# Redesigning a Nanobody Paratope Against a DUF4168 Domain-Containing Protein

The target is a bacterial DUF4168 domain-containing protein.

Target sequence: MSRVTRRGFVALLGTATLCWAVPAFAGSYLDRAALMLQQAATDADFLRARLSDKELARVVHKMASARVDAASHMIVPKEVTQAHPHLLLVLENYERAAEFAKDGRAEKFLIYQQRAQEEERILKGVLKQLGWSLPPVR

Starting nanobody sequence: EVKLVESGGGLVQPGGSLRLSCAASGSVSNIFFMGWYRQTPGKQRDLVADISDEGTIDYGDSVKGRFTISRDNTKNTVYLQMNSLKPEDTAVYYCYGETRGNKDYWGQGTQVTVSS

The predicted pose of the binder on its target:
Amino acid sequence: MSRVTRRGFVALLGTATLCWAVPAFAGSYLDRAALMLQQAATDADFLRARLSDKELARVVHKMASARVDAASHMIVPKEVTQAHPHLLLVLENYERAAEFAKDGRAEKFLIYQQRAQEEERILKGVLKQLGWSLPPVR
Amino acid sequence: EVKLVESGGGLVQPGGSLRLSCAASGSVSNIFFMGWYRQTPGKQRDLVADISDEGTIDYGDSVKGRFTISRDNTKNTVYLQMNSLKPEDTAVYYCYGETRGNKDYWGQGTQVTVSS
Repeated sequence: MSRVTRRGFVALLGTATLCWAVPAFAGSYLDRAALMLQQAATDADFLRARLSDKELARVVHKMASARVDAASHMIVPKEVTQAHPHLLLVLENYERAAEFAKDGRAEKFLIYQQRAQEEERILKGVLKQLGWSLPPVR
Repeated sequence: EVKLVESGGGLVQPGGSLRLSCAASGSVSNIFFMGWYRQTPGKQRDLVADISDEGTIDYGDSVKGRFTISRDNTKNTVYLQMNSLKPEDTAVYYCYGETRGNKDYWGQGTQVTVSS
């Protein structure tokens, strides 16, 4: 049980030694991932009903790109290291879907939205194998 | 780590035909879409056609009905049959490949010139 060792400890004592606490664990990472995934899925569903609106597609694409950039710079706890590439791939597929919608390629939008949904199922499976699940997003 | 090699470009008169080929090598196991884009000087690359490993095809509007894309997955090769060529088809044609991991690869380009 040594994992312990140093990374995130107890929340005690007005002392900096509290730095090894829960945040080294997957909880905060999972909150951020769940939020990003819900936002990305919601934006894609909204755009799907409005694929002729290229201004909307441009806005959704920009937001999707920002999520990919944010996820690329996340601190990834070692407990979930195997899951993070899947999170990136989900968000990247949503970004590509929106880019295709912006370019008037509705069929490719649908393909890449479906790939994002499928990769999210894979991500959830990987997390479950590691002993974690995505929290609900209210 | 995917390499795309085009062949088949050249000079042809209006109404003529050309066939382009593009072979992929290297880490080819994950190539999802293959296809062709074209570019004239000062413009961005435009879709000509692409085809998935499952046979889903998309054509640019200006080439529908005149061009046919096909793909041989055992050879990791995509073909573009270009019929009824017009002067406005003159461009550099780039082979394009996209993996399921969202990596894009481009060939070096081959010139197609349609001129009397």

Residues are numbered sequentially along each chain. Structures and binding outcomes alike are computed estimates of interface quality, and no experiment stands behind them.

## Phe32 to Thr, Asp58 to Glu, Asn102 to Phe

The first variant changes three binder loops at once. In CDR1, Phe32 lies against target Ile111 and Arg115. In CDR2, Asp58 forms a salt bridge with target Arg105. In CDR3, Asn102 packs against target Leu89 and Arg96, and its backbone hydrogen-bonds to Arg96. The mutations put a small polar residue at 32, a longer acid at 58 and a large aromatic ring at 102.

Predicted affinity for the Phe32 to Thr, Asp58 to Glu, Asn102 to Phe variant goes down, and by a large margin. The starting design remains the running best. The model finds no dependable placement for the variant, so no new contacts can be read from it. Thr32 offers less nonpolar surface than Phe32, which may contribute, but the three mutations cannot be separated here.

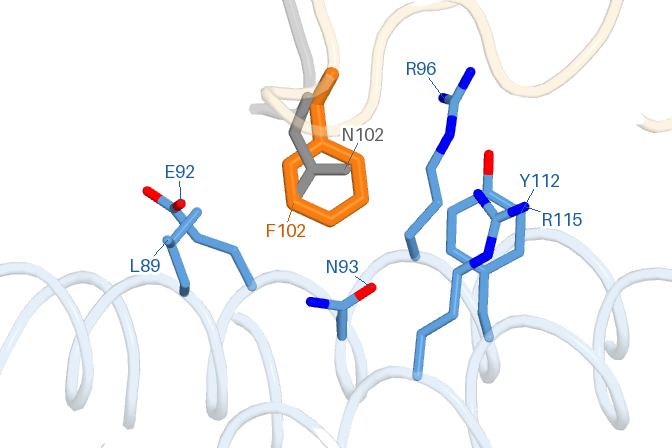
Close-up of the binder's Asn102 to Phe mutation near target Leu89, Glu92, Asn93, Arg96, Tyr112 and Arg115, with the old side chain in gray, the new one in orange and the target's residues in blue. These views use one predicted model apiece and draw its polar contacts as dashes; a bond that most other predictions lack is treated as absent in the text.

## Asp58 to Ile

This variant tests position 58 alone. Asp58 in CDR2 holds its salt bridge with Arg105, a residue in a loop of the target. Isoleucine is nonpolar and carries no charge.

Status of Asp58 to Ile: predicted affinity diminished versus the running best, a plain loss. Asp58 stays. The modelled complex is too uncertain to assign contacts to Ile58. Since this is a single mutation, the loss can be tied to it, and the likely reason is that isoleucine cannot replace the charge pairing with Arg105.

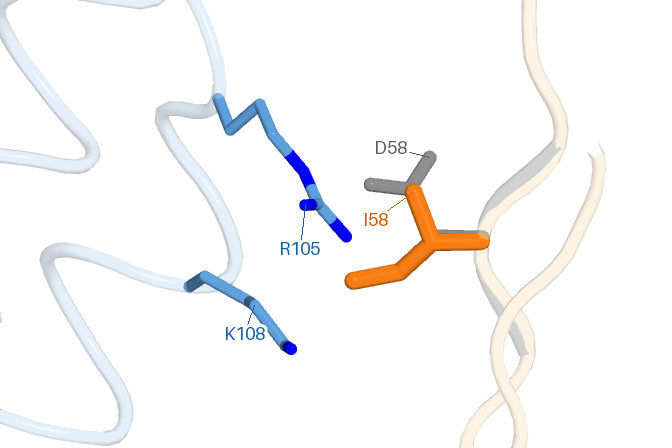
Asp58 to Ile, laid onto the earlier design's pose, with target Arg105 and Lys108.

## Gly101 to Asp, Asn102 to Leu

Two neighboring CDR3 residues change together. Gly101 only grazes target Leu89 and Arg115. Asn102 packs against Leu89 and Arg96 and makes its backbone hydrogen bond to Arg96. The variant places an acid at 101 and a medium-sized nonpolar side chain at 102.

Expected effect on affinity, Gly101 to Asp with Asn102 to Leu: beneficial. The variant becomes the running best, carrying Asp101 and Leu102 forward. Leu102 now packs against Leu89, Glu92, Asn93 and Arg96, a wider set of neighbors than Asn102 had, although the backbone hydrogen bond is no longer seen. Asp101 makes only slight contact with Leu89. The broader packing of leucine is the likelier source of the gain, but this variant alone does not prove it.

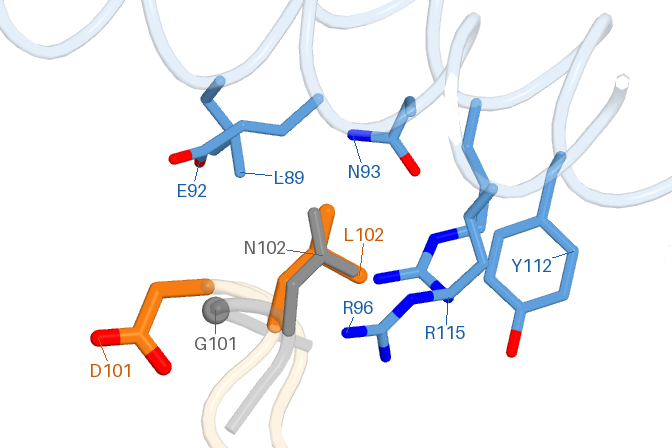
Asn102 to Leu and Gly101 to Asp, near target Leu89, Glu92, Asn93, Arg96, Tyr112 and Arg115.

## Asp101 to Leu, Leu102 to Glu

The same pair changes again, this time moving the nonpolar residue to 101 and an acid to 102. In the running best, Asp101 makes slight contact with Leu89, while Leu102 packs among Leu89, Glu92, Asn93 and Arg96.

Modeling suggests that, upon Asp101 to Leu and Leu102 to Glu, the binder loses much of its affinity for the target. Asp101 and Leu102 are kept. No trustworthy pose emerges for the variant. A plausible reason is that Glu102 brings negative charge close to the target's own Glu92 and gives up leucine's nonpolar packing, though the change at 101 may also matter.

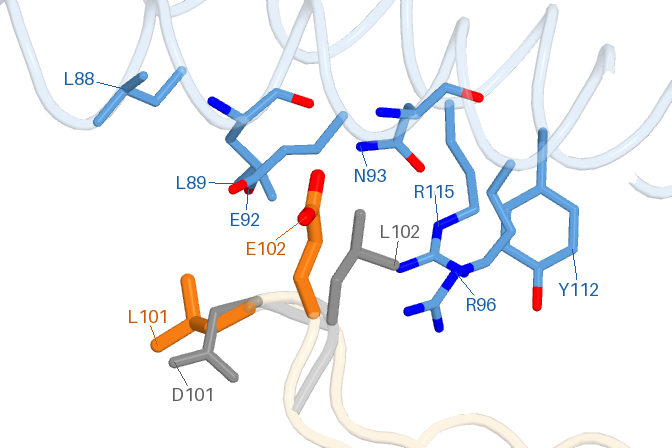
Leu102 to Glu and Asp101 to Leu, laid onto the earlier design's pose, with target Leu88, Leu89, Glu92, Asn93, Arg96, Tyr112 and Arg115.

## Asp58 to Tyr, Arg100 to Thr, Leu102 to Tyr

This variant alters CDR2 and CDR3. Asp58 pairs with Arg105. Arg100 hydrogen-bonds through its backbone to Arg115, even though its positive charge sits near that residue's like charge. Leu102 fills its site beside Leu89, Glu92, Asn93 and Arg96.

What these three mutations do to binding, by prediction, is weaken it severely. None is carried forward. The model cannot place the variant with confidence. Losing the acid at 58 is one likely contributor, in keeping with the Asp58 to Ile result, but the effects of Thr100 and Tyr102 remain unresolved.

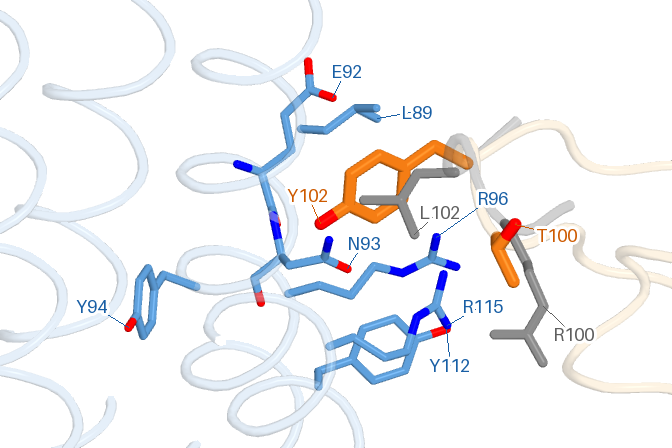
Leu102 to Tyr and Arg100 to Thr, near target Leu89, Glu92, Asn93, Tyr94, Arg96, Tyr112 and Arg115.

## Thr56 to Gly, Thr99 to Arg, Leu102 to Ile

Thr56 in CDR2 lightly touches target Ile111, and Thr99 in CDR3 has no steady contact with the target. Leu102 is in its packed site. The variant removes a side chain at 56, adds a positive charge at 99 and swaps leucine for its isomer at 102.

Affinity annotation, from prediction (Thr56 to Gly, Thr99 to Arg, Leu102 to Ile): a large decline from the running best, which stands unchanged. The resulting pose is unreliable. Arg99 adds positive charge to a loop that faces a target surface rich in arginine and lysine, so repulsion may play a part. The contacts do not show which mutation matters most.

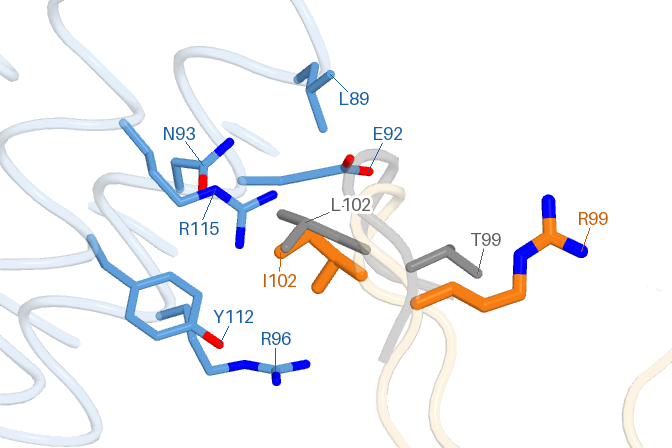
Leu102 to Ile and Thr99 to Arg, near target Leu89, Glu92, Asn93, Arg96, Tyr112 and Arg115.

## Asp58 to Lys, Asp104 to Met

Both mutations replace binder acids that form salt bridges, Asp58 with target Arg105 and Asp104 in CDR3 with target Arg96. Lysine reverses the charge at 58, and methionine removes it at 104.

Predicted affinity for the Asp58 to Lys, Asp104 to Met variant goes down sharply. Both aspartates stay. The model no longer settles on a clear interface. The simplest inference is electrostatic: two favorable pairings are lost, and Lys58 would add a positive charge near Arg105. How the damage divides between the two positions is unknown.

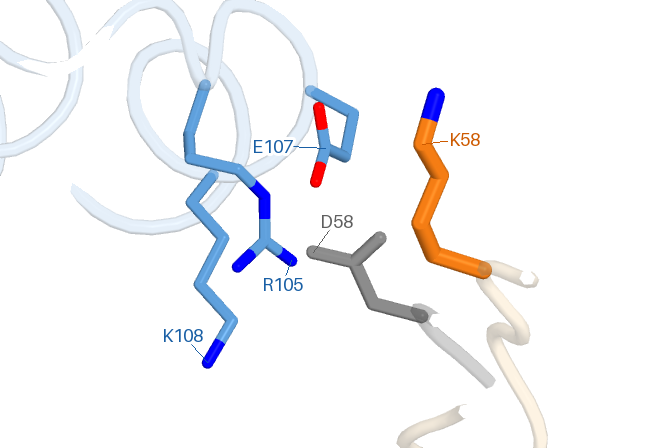
Asp58 to Lys, near target Arg105, Glu107 and Lys108.

## Phe33 to Lys

Phe33 in CDR1 packs against target Lys108, Ile111 and Tyr112, all on a helix. This single mutation exchanges its aromatic ring for a long, positively charged chain.

Status of Phe33 to Lys: predicted affinity greatly diminished versus the running best. Phe33 is retained. No firm contacts can be assigned to Lys33. With nothing else changed, the loss belongs to this position. It likely reflects both the missing aromatic surface and the repulsion expected between Lys33 and Lys108.

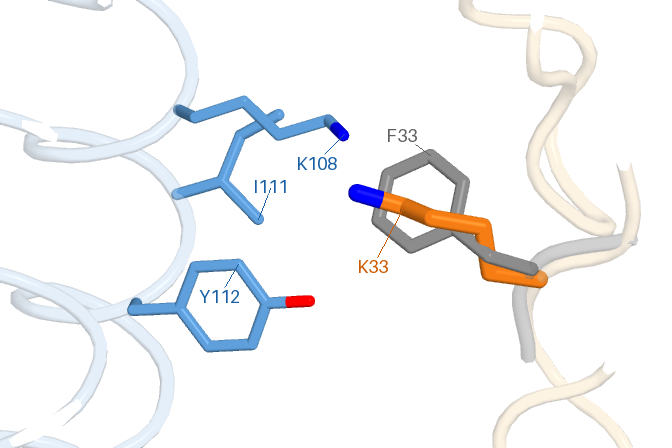
Phe33 to Lys, laid onto the earlier design's pose, with target Lys108, Ile111 and Tyr112.

## Phe33 to Leu, Leu102 to Tyr

Here Phe33, packed on Lys108, Ile111 and Tyr112, becomes a smaller nonpolar residue. At the same time Leu102, set among Leu89, Glu92, Asn93 and Arg96, becomes a larger aromatic one.

Expected effect on affinity, Phe33 to Leu with Leu102 to Tyr: detrimental, and strongly so. The running best keeps Phe33 and Leu102. The variant's interface is not resolved with any certainty. Leu33 lacks the aromatic ring of Phe33 and Tyr102 is bulkier than Leu102, so either site could be responsible.

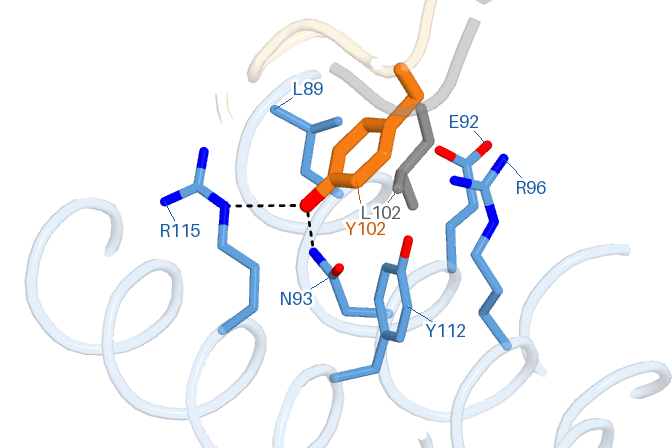
Leu102 to Tyr, near target Leu89, Glu92, Asn93, Arg96, Tyr112 and Arg115.

## Asp101 to Gly

This mutation returns position 101 to the starting residue while leaving Leu102 in place. Asp101 makes only slight contact with target Leu89.

Modeling suggests that, upon Asp101 to Gly, the binder roughly retains its affinity for the target. The running best is not replaced, so Asp101 stays. Gly101 touches Leu89 just as lightly, which fits the small effect. The result also clarifies the earlier paired change: because aspartate at 101 appears to add little, the predicted gain there most likely came from Asn102 to Leu.

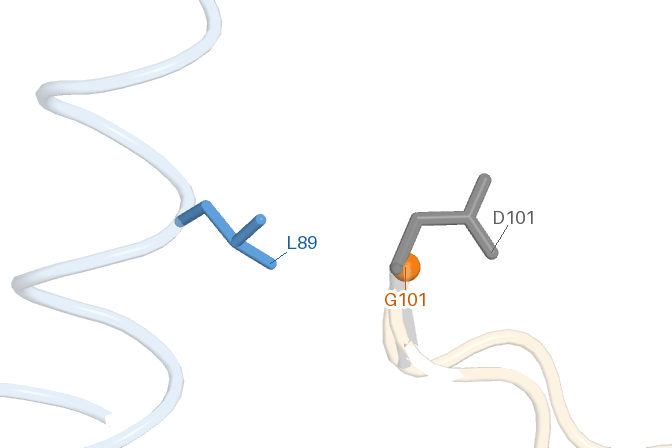
Asp101 to Gly, near target Leu89.

## Phe32 to Asp, Leu102 to Ala

Phe32 packs against target Ile111 and Arg115, and Leu102 against Leu89, Glu92, Asn93 and Arg96. The variant puts an acid at 32 and trims the side chain at 102 to a single methyl group.

What Phe32 to Asp with Leu102 to Ala does to binding, according to the model, is weaken it considerably. Neither mutation is adopted. The variant yields no pose worth interpreting. Alanine is too small to cover the surface that leucine does, a likely cost. Whether Asp32 helps or harms cannot be told from this pair.

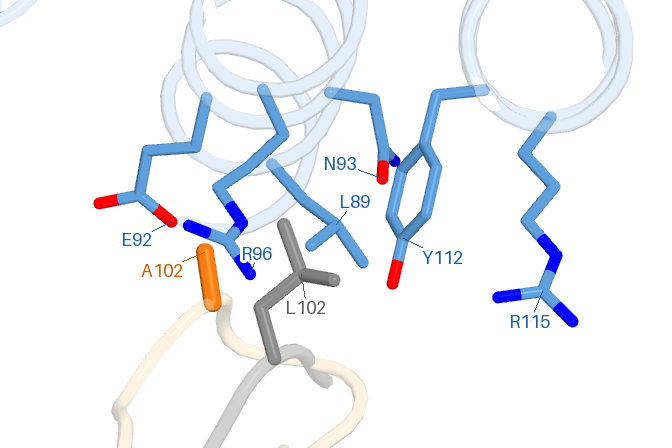
Leu102 to Ala, near target Leu89, Glu92, Asn93, Arg96, Tyr112 and Arg115.

## Asp58 to Glu

Asp58 is salt-bridged to target Arg105. Glutamate keeps the negative charge and extends the side chain by one carbon. This mutation appeared in the first variant, but is now made alone and in the presence of Leu102.

Affinity annotation, from prediction (Asp58 to Glu): a large improvement over the running best. Glu58 is carried forward. It packs on Arg105 and forms salt bridges with both Arg105 and Lys108. Around it, binder Tyr37 gains a hydrogen bond to Arg105, Leu47 packs on Arg105, and Asp50 gains a salt bridge with Arg105. The extra length probably lets the acid serve two basic residues.

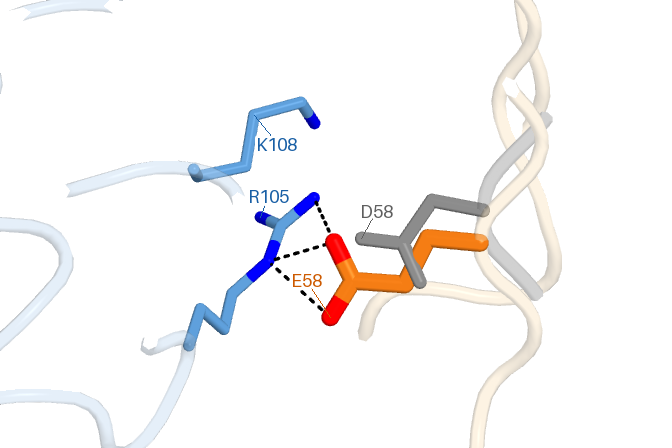
Asp58 to Glu, near target Arg105 and Lys108.

## Phe32 to His, Thr56 to Ile, Tyr96 to Phe

Phe32 packs on target Ile111 and Arg115. Thr56 lightly touches Glu107 and Ile111, and Tyr96 in CDR3 brushes Arg96. The variant introduces a polar aromatic ring at 32, a larger nonpolar side chain at 56 and a ring without its hydroxyl at 96.

Predicted affinity for the Phe32 to His, Thr56 to Ile, Tyr96 to Phe variant goes up. All three mutations enter the running best. His32 hydrogen-bonds to Arg115, Ile56 packs on Ile111, and Phe96 has no steady target contact. The backbone of Leu102 also regains a hydrogen bond to Arg96. Nonpolar packing between the two isoleucines is a reasonable source of benefit, but the gain belongs to the set.

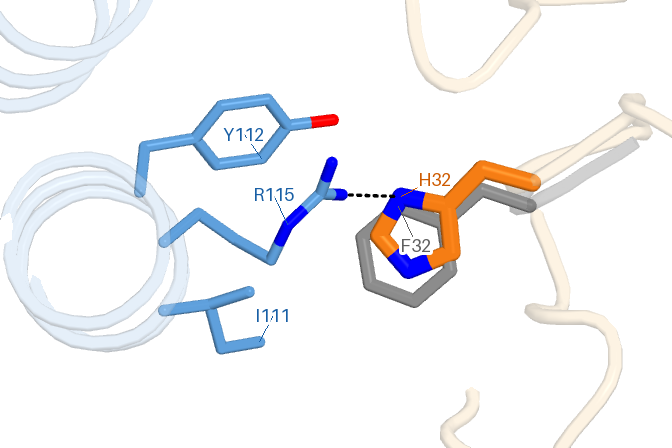
Phe32 to His, near target Ile111, Tyr112 and Arg115.

## Ile56 to Leu, Glu58 to Lys, Asp101 to Tyr

Ile56 packs on target Ile111, Glu58 is salt-bridged to Arg105 and Lys108, and Asp101 barely meets Leu89. The variant makes a mild nonpolar swap at 56, reverses the charge at 58 and adds an aromatic ring at 101.

Status of Ile56 to Leu, Glu58 to Lys, Asp101 to Tyr: predicted affinity far below that of the running best, which is kept. The model gives no settled arrangement. Lys58 would face Arg105 and Lys108 with a like charge, making it the likeliest cause, though the other two mutations are not cleared.

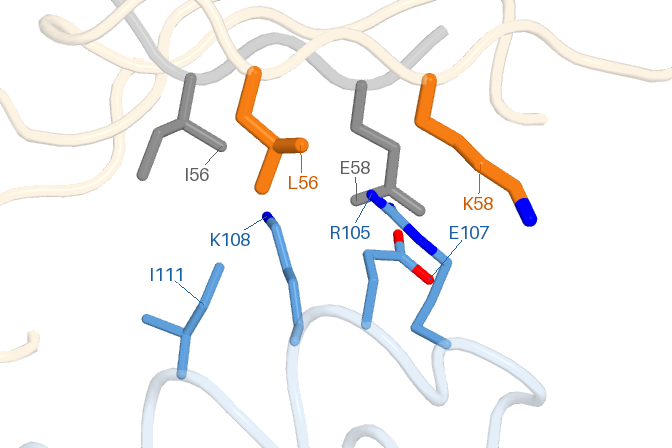
Glu58 to Lys and Ile56 to Leu, near target Arg105, Glu107, Lys108 and Ile111.

## Asp50 to Ser, Glu58 to Arg, Leu102 to Phe

Asp50 and Glu58 in CDR2 each form salt bridges with target Arg105 and Lys108. Leu102 packs against Leu89, Glu92, Asn93 and Arg96, with a backbone hydrogen bond to Arg96. The variant removes one acid, turns the other into a base and enlarges the side chain at 102.

Expected effect on affinity, Asp50 to Ser, Glu58 to Arg and Leu102 to Phe: detrimental, by a wide margin. The running best is unchanged, and the variant's pose is not reliable. Losing both acids opposite two basic residues probably accounts for much of this, while the share due to Phe102 is unknown.

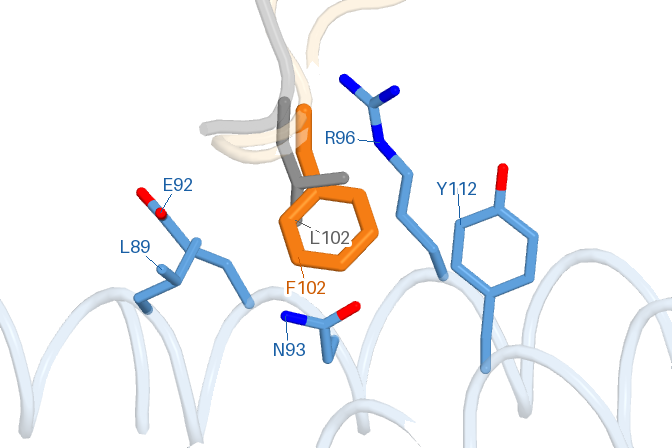
Leu102 to Phe, laid onto the earlier design's pose, with target Leu89, Glu92, Asn93, Arg96 and Tyr112.

## The overall best design

The overall best is the variant that adds His32, Ile56 and Phe96 to a binder already carrying Glu58, Asp101 and Leu102. It is predicted to bind far better than the starting design, with a confidently modelled interface.

Final nanobody sequence: EVKLVESGGGLVQPGGSLRLSCAASGSVSNIHFMGWYRQTPGKQRDLVADISDEGIIEYGDSVKGRFTISRDNTKNTVYLQMNSLKPEDTAVYYCFGETRDLKDYWGQGTQVTVSS

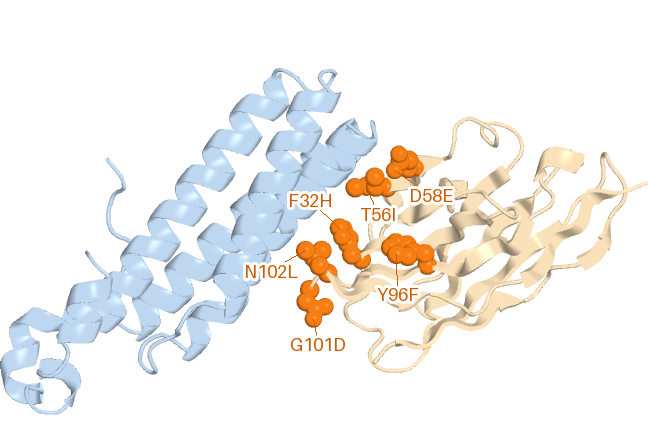
The whole final complex, with the target in pale blue, the binder in pale orange and the side chains that differ from the start shown as orange spheres.

## What this target wants from a binder

The predictions favor acids facing the target's basic residues. Position 58 is the clearest case: glutamate outperforms aspartate, isoleucine is worse, and every variant with tyrosine, lysine or arginine there fares badly, though always alongside other mutations. Asp50 completes the acidic pair opposite Arg105 and Lys108. Asp104 and Glu98 form salt bridges with Arg96, and Glu98 also contacts Tyr112. Asp50 and Asp104 were replaced only in combinations, and Glu98 never was, so their individual worth is inferred from contacts.

Two positions favor nonpolar side chains. Phe33 suits the surface formed by Lys108 and Tyr112, and lysine there is strongly disfavored. Leucine at 102 suits the site around Leu89, Glu92, Asn93 and Arg96. Variants with alanine, isoleucine, phenylalanine, tyrosine or glutamate at 102 all do poorly, but none tests that position alone.

Other preferences are less certain. His32 and Ile56 make sensible contacts with Arg115 and Ile111, but their gain is shared with Phe96, which makes no steady contact itself. Position 101 tolerates glycine or aspartate. Arg100 contributes a backbone hydrogen bond despite its like charge near Arg115, and was replaced only in company.

Overall, the predictions favor keeping acids opposite Arg96, Arg105 and Lys108, keeping a phenylalanine at 33 and a leucine at 102, and avoiding added positive charge against this basic surface.